User: The target is a GP-PDE domain-containing protein from an unclassified Candidatus Omnitrophota bacterium.
Target sequence: MVELDVQVTLDGRLVIFHDKRLERTTDGRGVLTHTRYADAARLDAGGWFHPRFSGERILLVSQALRRIPPRMGVNLELKRTAAPRPLIRRLLRLLRHVPKQRRILLSSFDPGLIRLAASSRRPRALICRAQPDRSLRQAIRLGCAAWHPFHTLVTPRRVAAAHAAGLRVHAWTVDEVRAARRLTRMGVDGIFTNDPARLARISR
Starting nanobody sequence: EVQLQASGGGLVQAGGSLRLSCAASRSLSDLLVSGWYRQAPGKQRELVASIKRAGIIYYPDSVKGRFAISRDNAENTVYLQMNSLKPEDTAVYYCNTIDDSLQRFWGQGTQVTVSS

Folding the sequences together gives this model.
């Protein structure tokens, strides 16, 4: 499953973009939600990484989905935004044209976005960096399929409560073998990692 | 703090049905999750059904379509209707609740035996 960071432009287009502002990873300036898609689409999004990637562009979510194999699951991370209803309205329109058998997970740090996304009928996950008991209760109340805590927030008690409510637990970001083993013993259902090859040796 | 009393177990032939009941000492509307677990000899305890305060229900694939959880908030009772029983469903069944502090409470087990 691949993860895509989703934001909305001034004129309501869904793009794959991580930061709130354009400056770190493009040749543009300003806040993405205050930028029209046509203007955002002209920016160089590759040159910041290496000059040979100069000319890479900010993608629409629809363009990214066409490039990803249909059997690959996609986790759409909905980024916090000043325009939550436009984001969700456009997301719901997009998802009506995506086959139900395509595995789409909607995740967010923002429980308001998760609540608004309920009518999509796609599985949803609440991501948690802090206040894990409050976050887990929210995930349960919102009818999430999963809870995505930062790995240091995982305890046996919290895993048991999530499982009792029928939620899967996916911890992030786990790059150390010892931490992955500890989480597996607690009953965590999955981990997000930057180094999947290193952690594959644990499953053996 | 929460006392749970499970009942309704017994011996039944394969293909038969049983209904389990779990009476709670507190209002079910004050509990975050209520549910049923089972444990066969030599196996770990596993969730078979849960119902959240808002009425959202979960079943694992092993029992989906055969088991039905329900509750009666006026009687503070959670039910598990078990249909099309298989020998593999033989286990001790436990009811369980979780409050808003994420604290778990267990009932006494009730034996379900499904003969072939």
């Amino acid at each position: 499953m691949v993860e895509l960071d989703v934001q909305v432009t001034l004129d309501g287009r869904l793009v794959i973009f991580h930061d709130k502002r354009l400056e770190r990873t493009t040749d543009g300036r300003g806040v993405l939600t205050h930028t029209r898609y046509a203007d955002a689409a002209r920016l160089d999004a590759g040159g910041w990484f290496h000059p040979r990637f100069s000319g890479e562009r900010i993608l629409l979510v629809s363009q990214a989905l066409r490039r990803i194999p249909p059997r690959m699951g996609v986790n759409l991370e909905l980024k916090r935004t000043a325009a939550p209803r436009p984001l969700i309205r456009r997301l719901l329109r997009l998802l009506r044209h995506v086959p139900k058998q395509r595995r789409i997970l909607l995740s967010s740090f923002d429980p308001g976005l998760i609540r608004l996304a309920a009518s999509s009928r796609r599985p949803r996950a609440l991501i948690c960096r802090a206040q894990p008991d409050r976050s887990l209760r929210q995930a349960i109340r919102l009818g999430c399929a999963a809870w995505h805590p930062f790995h240091t927030l995982v305890t046996p008690r919290r895993v048991a409560a999530a499982h009792a409510a029928g939620l899967r637990v996916h911890a992030w970001t786990v790059d150390e073998v010892r931490a992955a083993r500890r989480l597996t013993r607690m009953g965590v259902d999955g981990i997000f990692t930057n180094d999947p090859a290193r952690l594959a040796r644990i499953s053996r | 703090e929460v006392q749970l009393q499970a009942s309704g177990g017994g011996l039944v032939q394969a293909g038969g049905s049983l209904r389990l009941s779990c009476a709670a000492s507190r209002s079910l509307s004050d509990l975050l999750v209520s549910g049923w677990y089972r444990q066969a000899p030599g196996k770990q305890r596993e969730l078979v059904a849960s119902i959240k305060r808002a009425g959202i229900i979960y079943y694992p694939d092993s029992v989906k379509g055969r088991f039905a959880i329900s509750r009666d908030n006026a009687e503070n009772t959670v039910y598990l209707q078990m249909n099309s029983l298989k020998p593999e469903d033989t286990a001790v069944y436990y009811c369980n609740t979780i409050d808003d502090s994420l604290q778990r409470f267990w009932g006494q087990g009730t034996q379900v035996t499904v003969s072939s």
Structures and rankings alike are computed, the rankings by scoring the interfaces of predicted structures, and nothing here is measured. Numbering runs sequentially along each chain. The first step is R104Y, in CDR3. What does Arg104 do, and how does tyrosine fare?

Advisor: The nanobody's Arg104 packs against the target's Ala160. With tyrosine there, the design ranks lower, so the starting design remains the incumbent. The model no longer settles on a reliable placement, leaving no new contacts to read. Tyrosine gives up arginine's charge and flexible reach, but the contacts alone don't explain the drop.

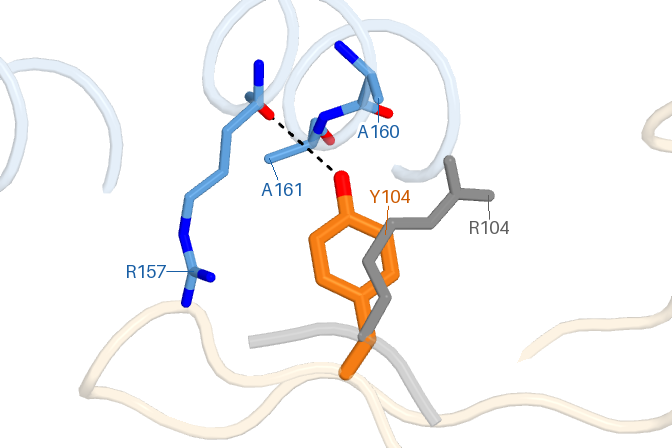
Close-up of R104Y, old side chain gray, new one orange and target residues blue, including Ala160 and Arg157. Dashes in these pictures mark polar contacts in a single prediction; the description keeps to bonds found in a majority of the models.

User: Next is S50M, in CDR2. What is Ser50 doing before the change?

Advisor: Its side chain hydrogen-bonds to the backbone of the target's Ala164. The methionine version ranks far lower, and the incumbent stands. No dependable pose comes back. A likely reason is that methionine is larger and can't replace serine's hydrogen bond.

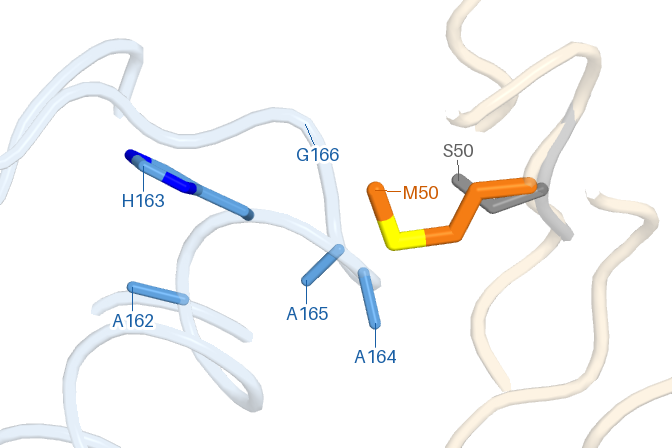
S50M laid onto the incumbent's pose, near the target's Ala164 and Ala165.

User: Then Y58T, also in CDR2. What does Tyr58 touch, and is threonine enough?

Advisor: Tyr58 lies against the target's Gly166. Threonine is predicted to bind much more weakly, and the mutation is dropped. The predicted complex loses its definition, so threonine's own contacts are unknown. Probably the small side chain leaves uncovered what the broad aromatic ring had covered.

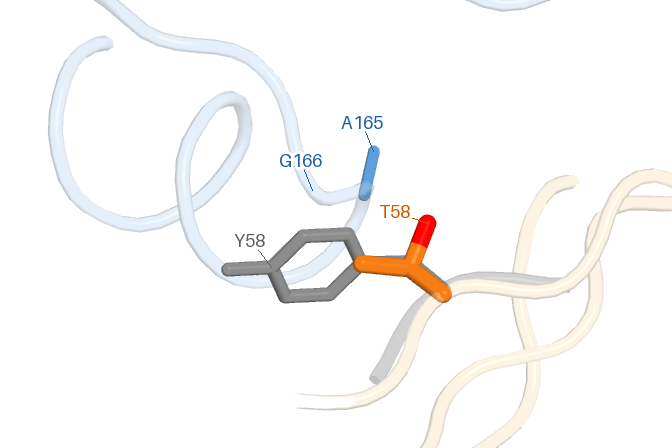
Close-up of Y58T beside the target's Ala165 and Gly166.

User: The next step goes to CDR3 with I98D. What surrounds Ile98?

Advisor: Ile98 packs on the target's Ala161 and Ala164, a small nonpolar patch. Aspartate there ranks far lower, and the incumbent is unchanged. The binding arrangement becomes uncertain. The inference is simple: a negative charge is a poor match for alanine side chains.

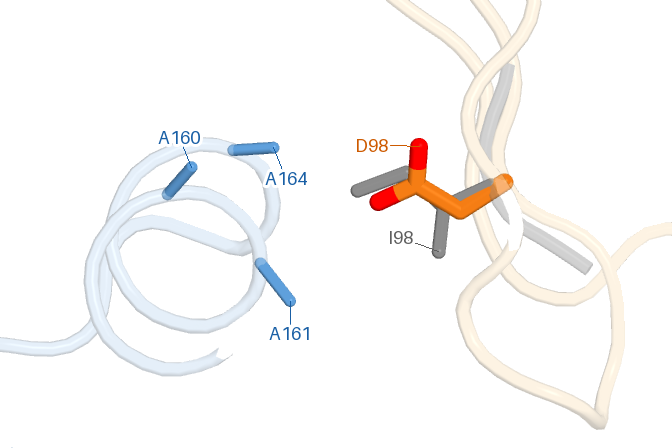
I98D laid onto the incumbent's pose, with the target's Ala160, Ala161 and Ala164.

User: Back at Tyr58, the step is Y58R. Arginine is long, so could it cover Gly166 as tyrosine does?

Advisor: Apparently not: it is predicted to bind far more weakly, and Tyr58 stays. The model can't place this version with confidence either. Arginine has the length but not the aromatic ring, and it brings a charge, which may be what costs it here.

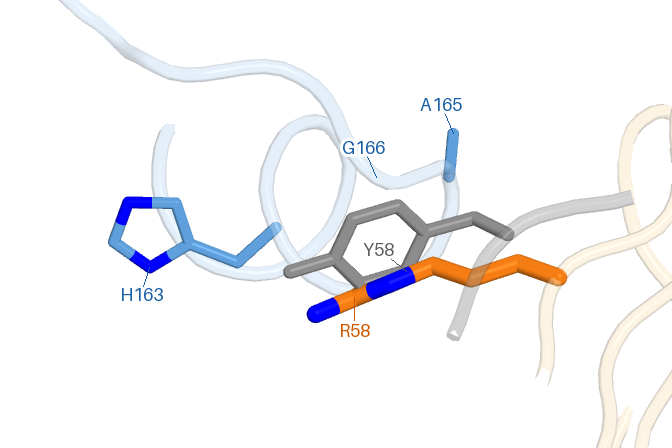
Close-up of Y58R near the target's His163, Ala165 and Gly166.

User: S50I returns to the serine that bonds to Ala164's backbone. Does a branched side chain do any better than methionine?

Advisor: It still ranks lower than the incumbent, though the drop is not as large as methionine's. Again no trustworthy pose emerges. Isoleucine, too, is bulkier than serine and unable to make its side-chain hydrogen bond, which fits the same explanation.

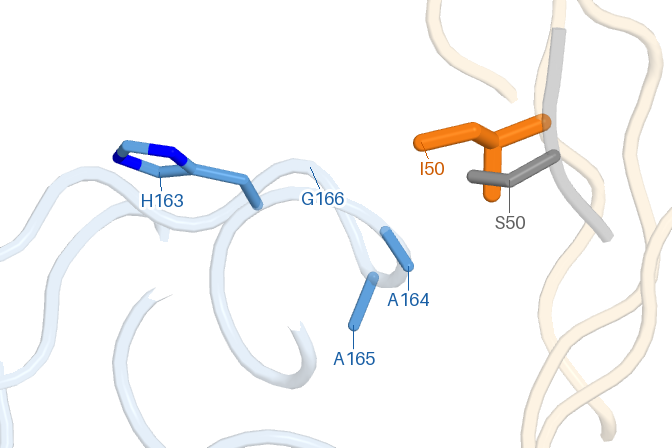
Close-up of S50I, with the target's Ala164 and Ala165 among the residues drawn.

User: And S50L, with the same serine contact at stake?

Advisor: Leucine falls far below the incumbent, which keeps Ser50. Its placement is also unresolved. Three nonpolar replacements have now failed to improve the ranking, consistent with a need for something small and polar facing Ala164's backbone.

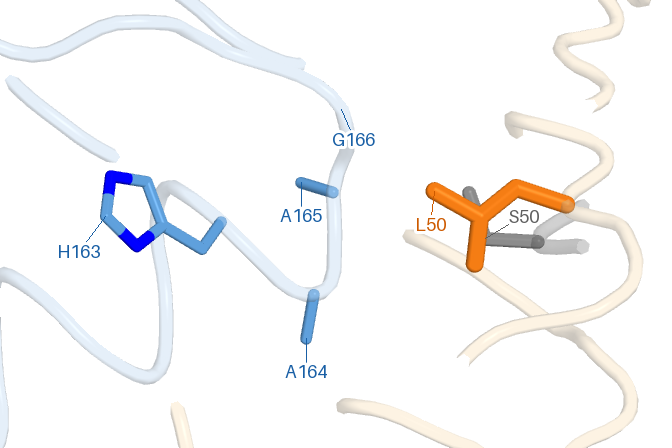
Close-up of S50L, with the target's His163, Ala164 and Gly166 among the residues drawn.

User: I98N puts a polar but uncharged residue where Ile98 packs on Ala161 and Ala164. Was charge the only problem with aspartate?

Advisor: The prediction suggests not. Asparagine also ranks far lower, so Ile98 remains. The interface can't be read confidently here, but polarity alone seems enough to spoil the fit against the alanines.

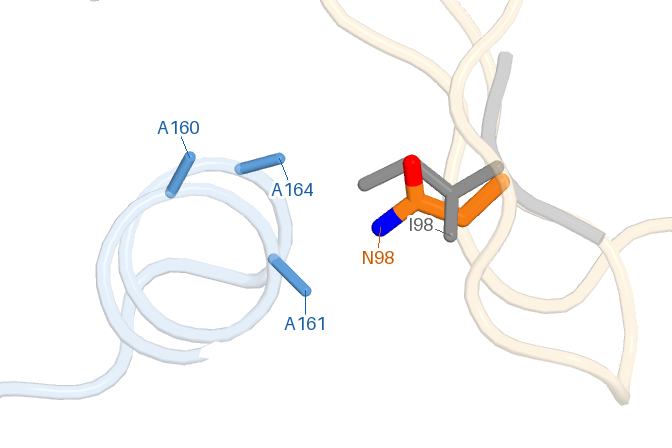
Close-up of I98N facing the target's Ala160, Ala161 and Ala164.

User: Now L102Y, further along CDR3. What does Leu102 contribute?

Advisor: Leu102 packs on the target's Asp133 and Ala161. Tyrosine is predicted to bind much more weakly, and the incumbent holds. The model finds no firm arrangement for it. Tyrosine is bulkier and carries a polar hydroxyl, so it may simply not fit the space leucine fills.

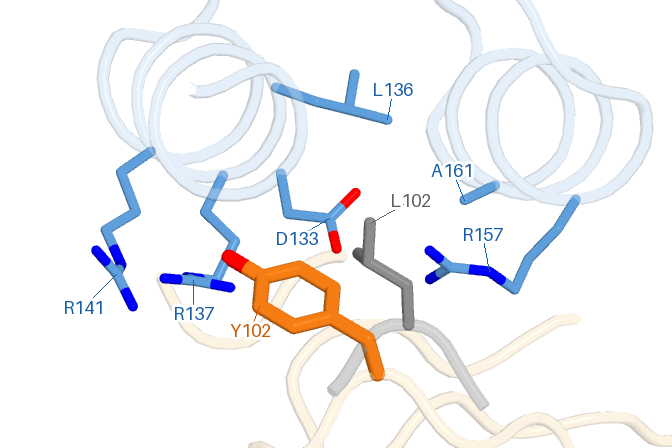
L102Y laid onto the incumbent's pose, with the target's Asp133, Ala161 and Arg157 among the residues drawn.

User: Y58E tries a negative charge at the position resting on Gly166. Does reversing arginine's charge help?

Advisor: No, glutamate ranks far lower as well, and the mutation is not kept. Its pose is equally unsettled. Since both charges fail, as does small threonine, the loss of the aromatic ring is the more likely common cause.

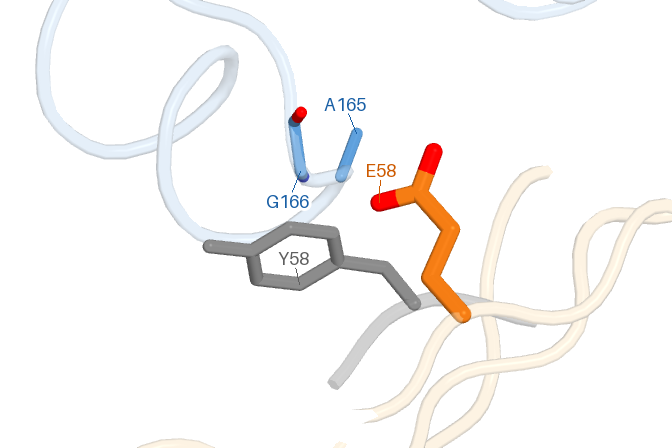
Close-up of Y58E beside the target's Ala165 and Gly166.

User: I56R moves to another CDR2 position. What does Ile56 touch?

Advisor: Very little: it only grazes the target's Ile140, Arg141 and Gly143. Arginine ranks higher and becomes part of the new incumbent. Arg56 now packs on Gly143, and Leu102 gains contact with the target's Arg157. Arginine's longer side chain plausibly reaches a surface that isoleucine hardly used.

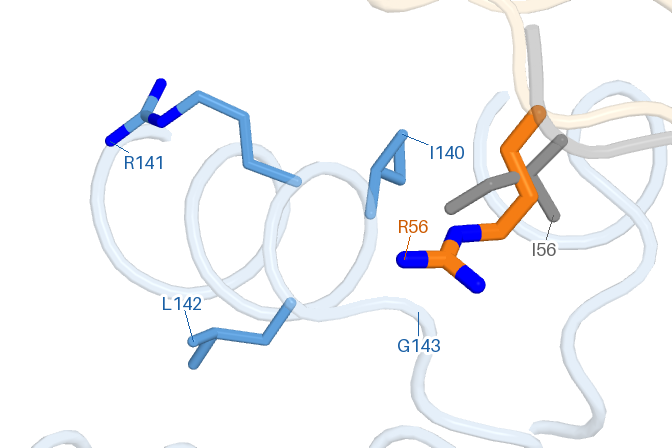
Close-up of I56R near the target's Ile140, Arg141 and Gly143.

User: With Arg56 in place, the step is I98F. In this incumbent, Ile98 packs on Ala161. What does an aromatic ring do there?

Advisor: It ranks far higher, and Phe98 is carried forward. Phe98 packs on the target's Ala160, Ala161 and Ala164, while Arg104 loses its contact with Ala160. The larger nonpolar surface likely covers the alanine patch better, more than making up for that loss.

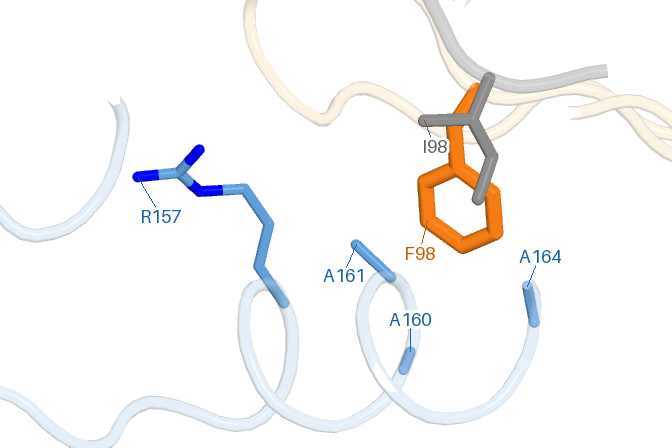
Close-up of I98F against the target's Ala160, Ala161 and Ala164.

User: Y58V tests Tyr58 again, now beside Phe98. It still starts from packing on Gly166. Can a nonpolar side chain replace the ring?

Advisor: Valine ranks lower, so the incumbent keeps tyrosine. This time the pose is readable: Val58 still touches Gly166, but Leu47 loses Ala164 and Leu102 loses Ala161. Valine's smaller surface probably supports the interface less well, even with its own contact kept.

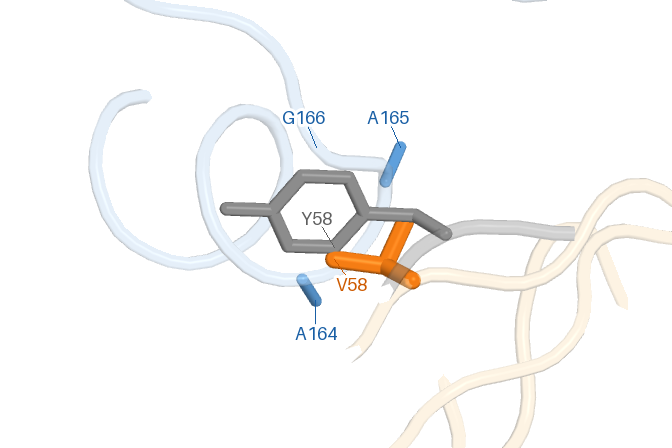
Close-up of Y58V with the target's Ala164, Ala165 and Gly166.

User: Q103N changes a CDR3 residue with no steady contact to the target. Does it matter?

Advisor: Hardly: the ranking is essentially level, and the mutation is not adopted. Asn103 makes no steady contact either, though neighboring Leu102 loses its packing on Ala161. A swap between two similar polar side chains that both miss the target would be expected to change little.

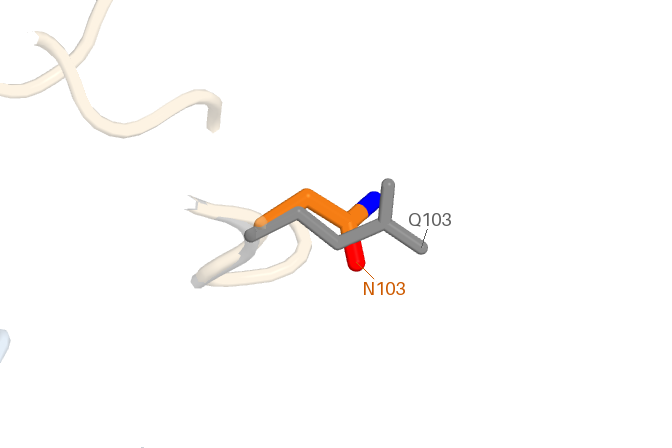
Close-up of Q103N, with no target residue close enough to be drawn.

User: K52V is in CDR2. Lys52 packs on the target's Ile140 and Ala165, and its side chain hydrogen-bonds to Ala165's backbone. Is that bond worth keeping?

Advisor: The prediction favors giving it up: valine ranks higher and joins the incumbent. Val52 keeps the packing on Ile140 and Ala165, and Arg56's side chain now hydrogen-bonds to Ala165's backbone. An uncharged, nonpolar side chain probably suits this patch better than lysine.

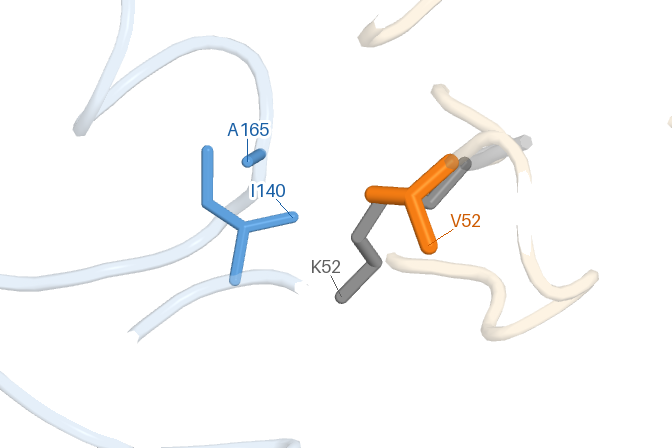
Close-up of K52V against the target's Ile140 and Ala165.

User: Which design ends up best, and what is its sequence?

Advisor: The overall best is the last incumbent, the starting nanobody with I56R, I98F and K52V. It ranks far higher than the start, and its interface is predicted with confidence.
Final nanobody sequence: EVQLQASGGGLVQAGGSLRLSCAASRSLSDLLVSGWYRQAPGKQRELVASIVRAGRIYYPDSVKGRFAISRDNAENTVYLQMNSLKPEDTAVYYCNTFDDSLQRFWGQGTQVTVSS

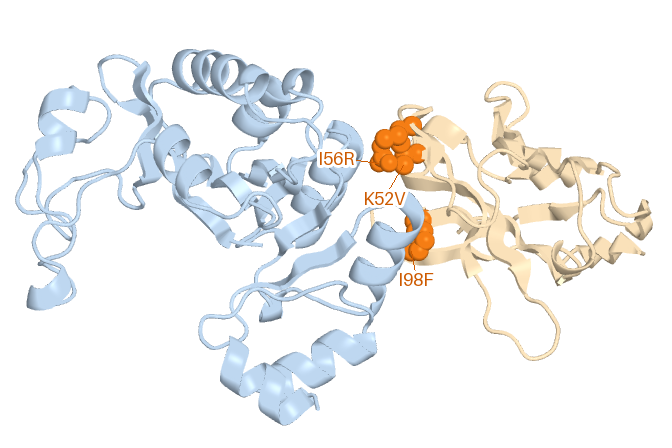
The whole final complex, target pale blue and nanobody pale orange, with the changed side chains Val52, Arg56 and Phe98 as orange spheres.

User: So what does this target want from a binder?

Advisor: The predictions favor a nonpolar core over the target's Ala160, Ala161 and Ala164. Position 98 carries much of it: phenylalanine does best, isoleucine is workable, and aspartate or asparagine should be avoided. Leu102 adds packing on Asp133, Ala161, Arg157 and Arg158; tyrosine is a poor substitute there.

Along CDR2, position 50 favors small, polar serine, bonded to Ala164's backbone, over bulky nonpolar residues. Position 52 favors valine over lysine against Ile140 and Ala165. Position 56 favors a long arginine, which in the final model packs on Gly143 and hydrogen-bonds to the backbones of Ile140 and Ala165. Position 58 favors tyrosine on Gly166; threonine, valine and either charge all rank lower.

Two CDR3 positions call for more caution. Tyrosine at 104 ranks lower, yet Arg104's contact with Ala160 disappears in the step to Phe98 without preventing a large gain, so its role is unclear. Position 103 seems tolerant, but only asparagine was tried.

Beyond the mutated positions, the final model keeps Leu32 on Arg137 and Ile140, Val33 on Ala164 and Ala165, and backbone hydrogen bonds from Asp100 to Arg137 and from Ser101 to Arg157. None of these was tested by mutation, so keeping them is the cautious choice rather than a proven need.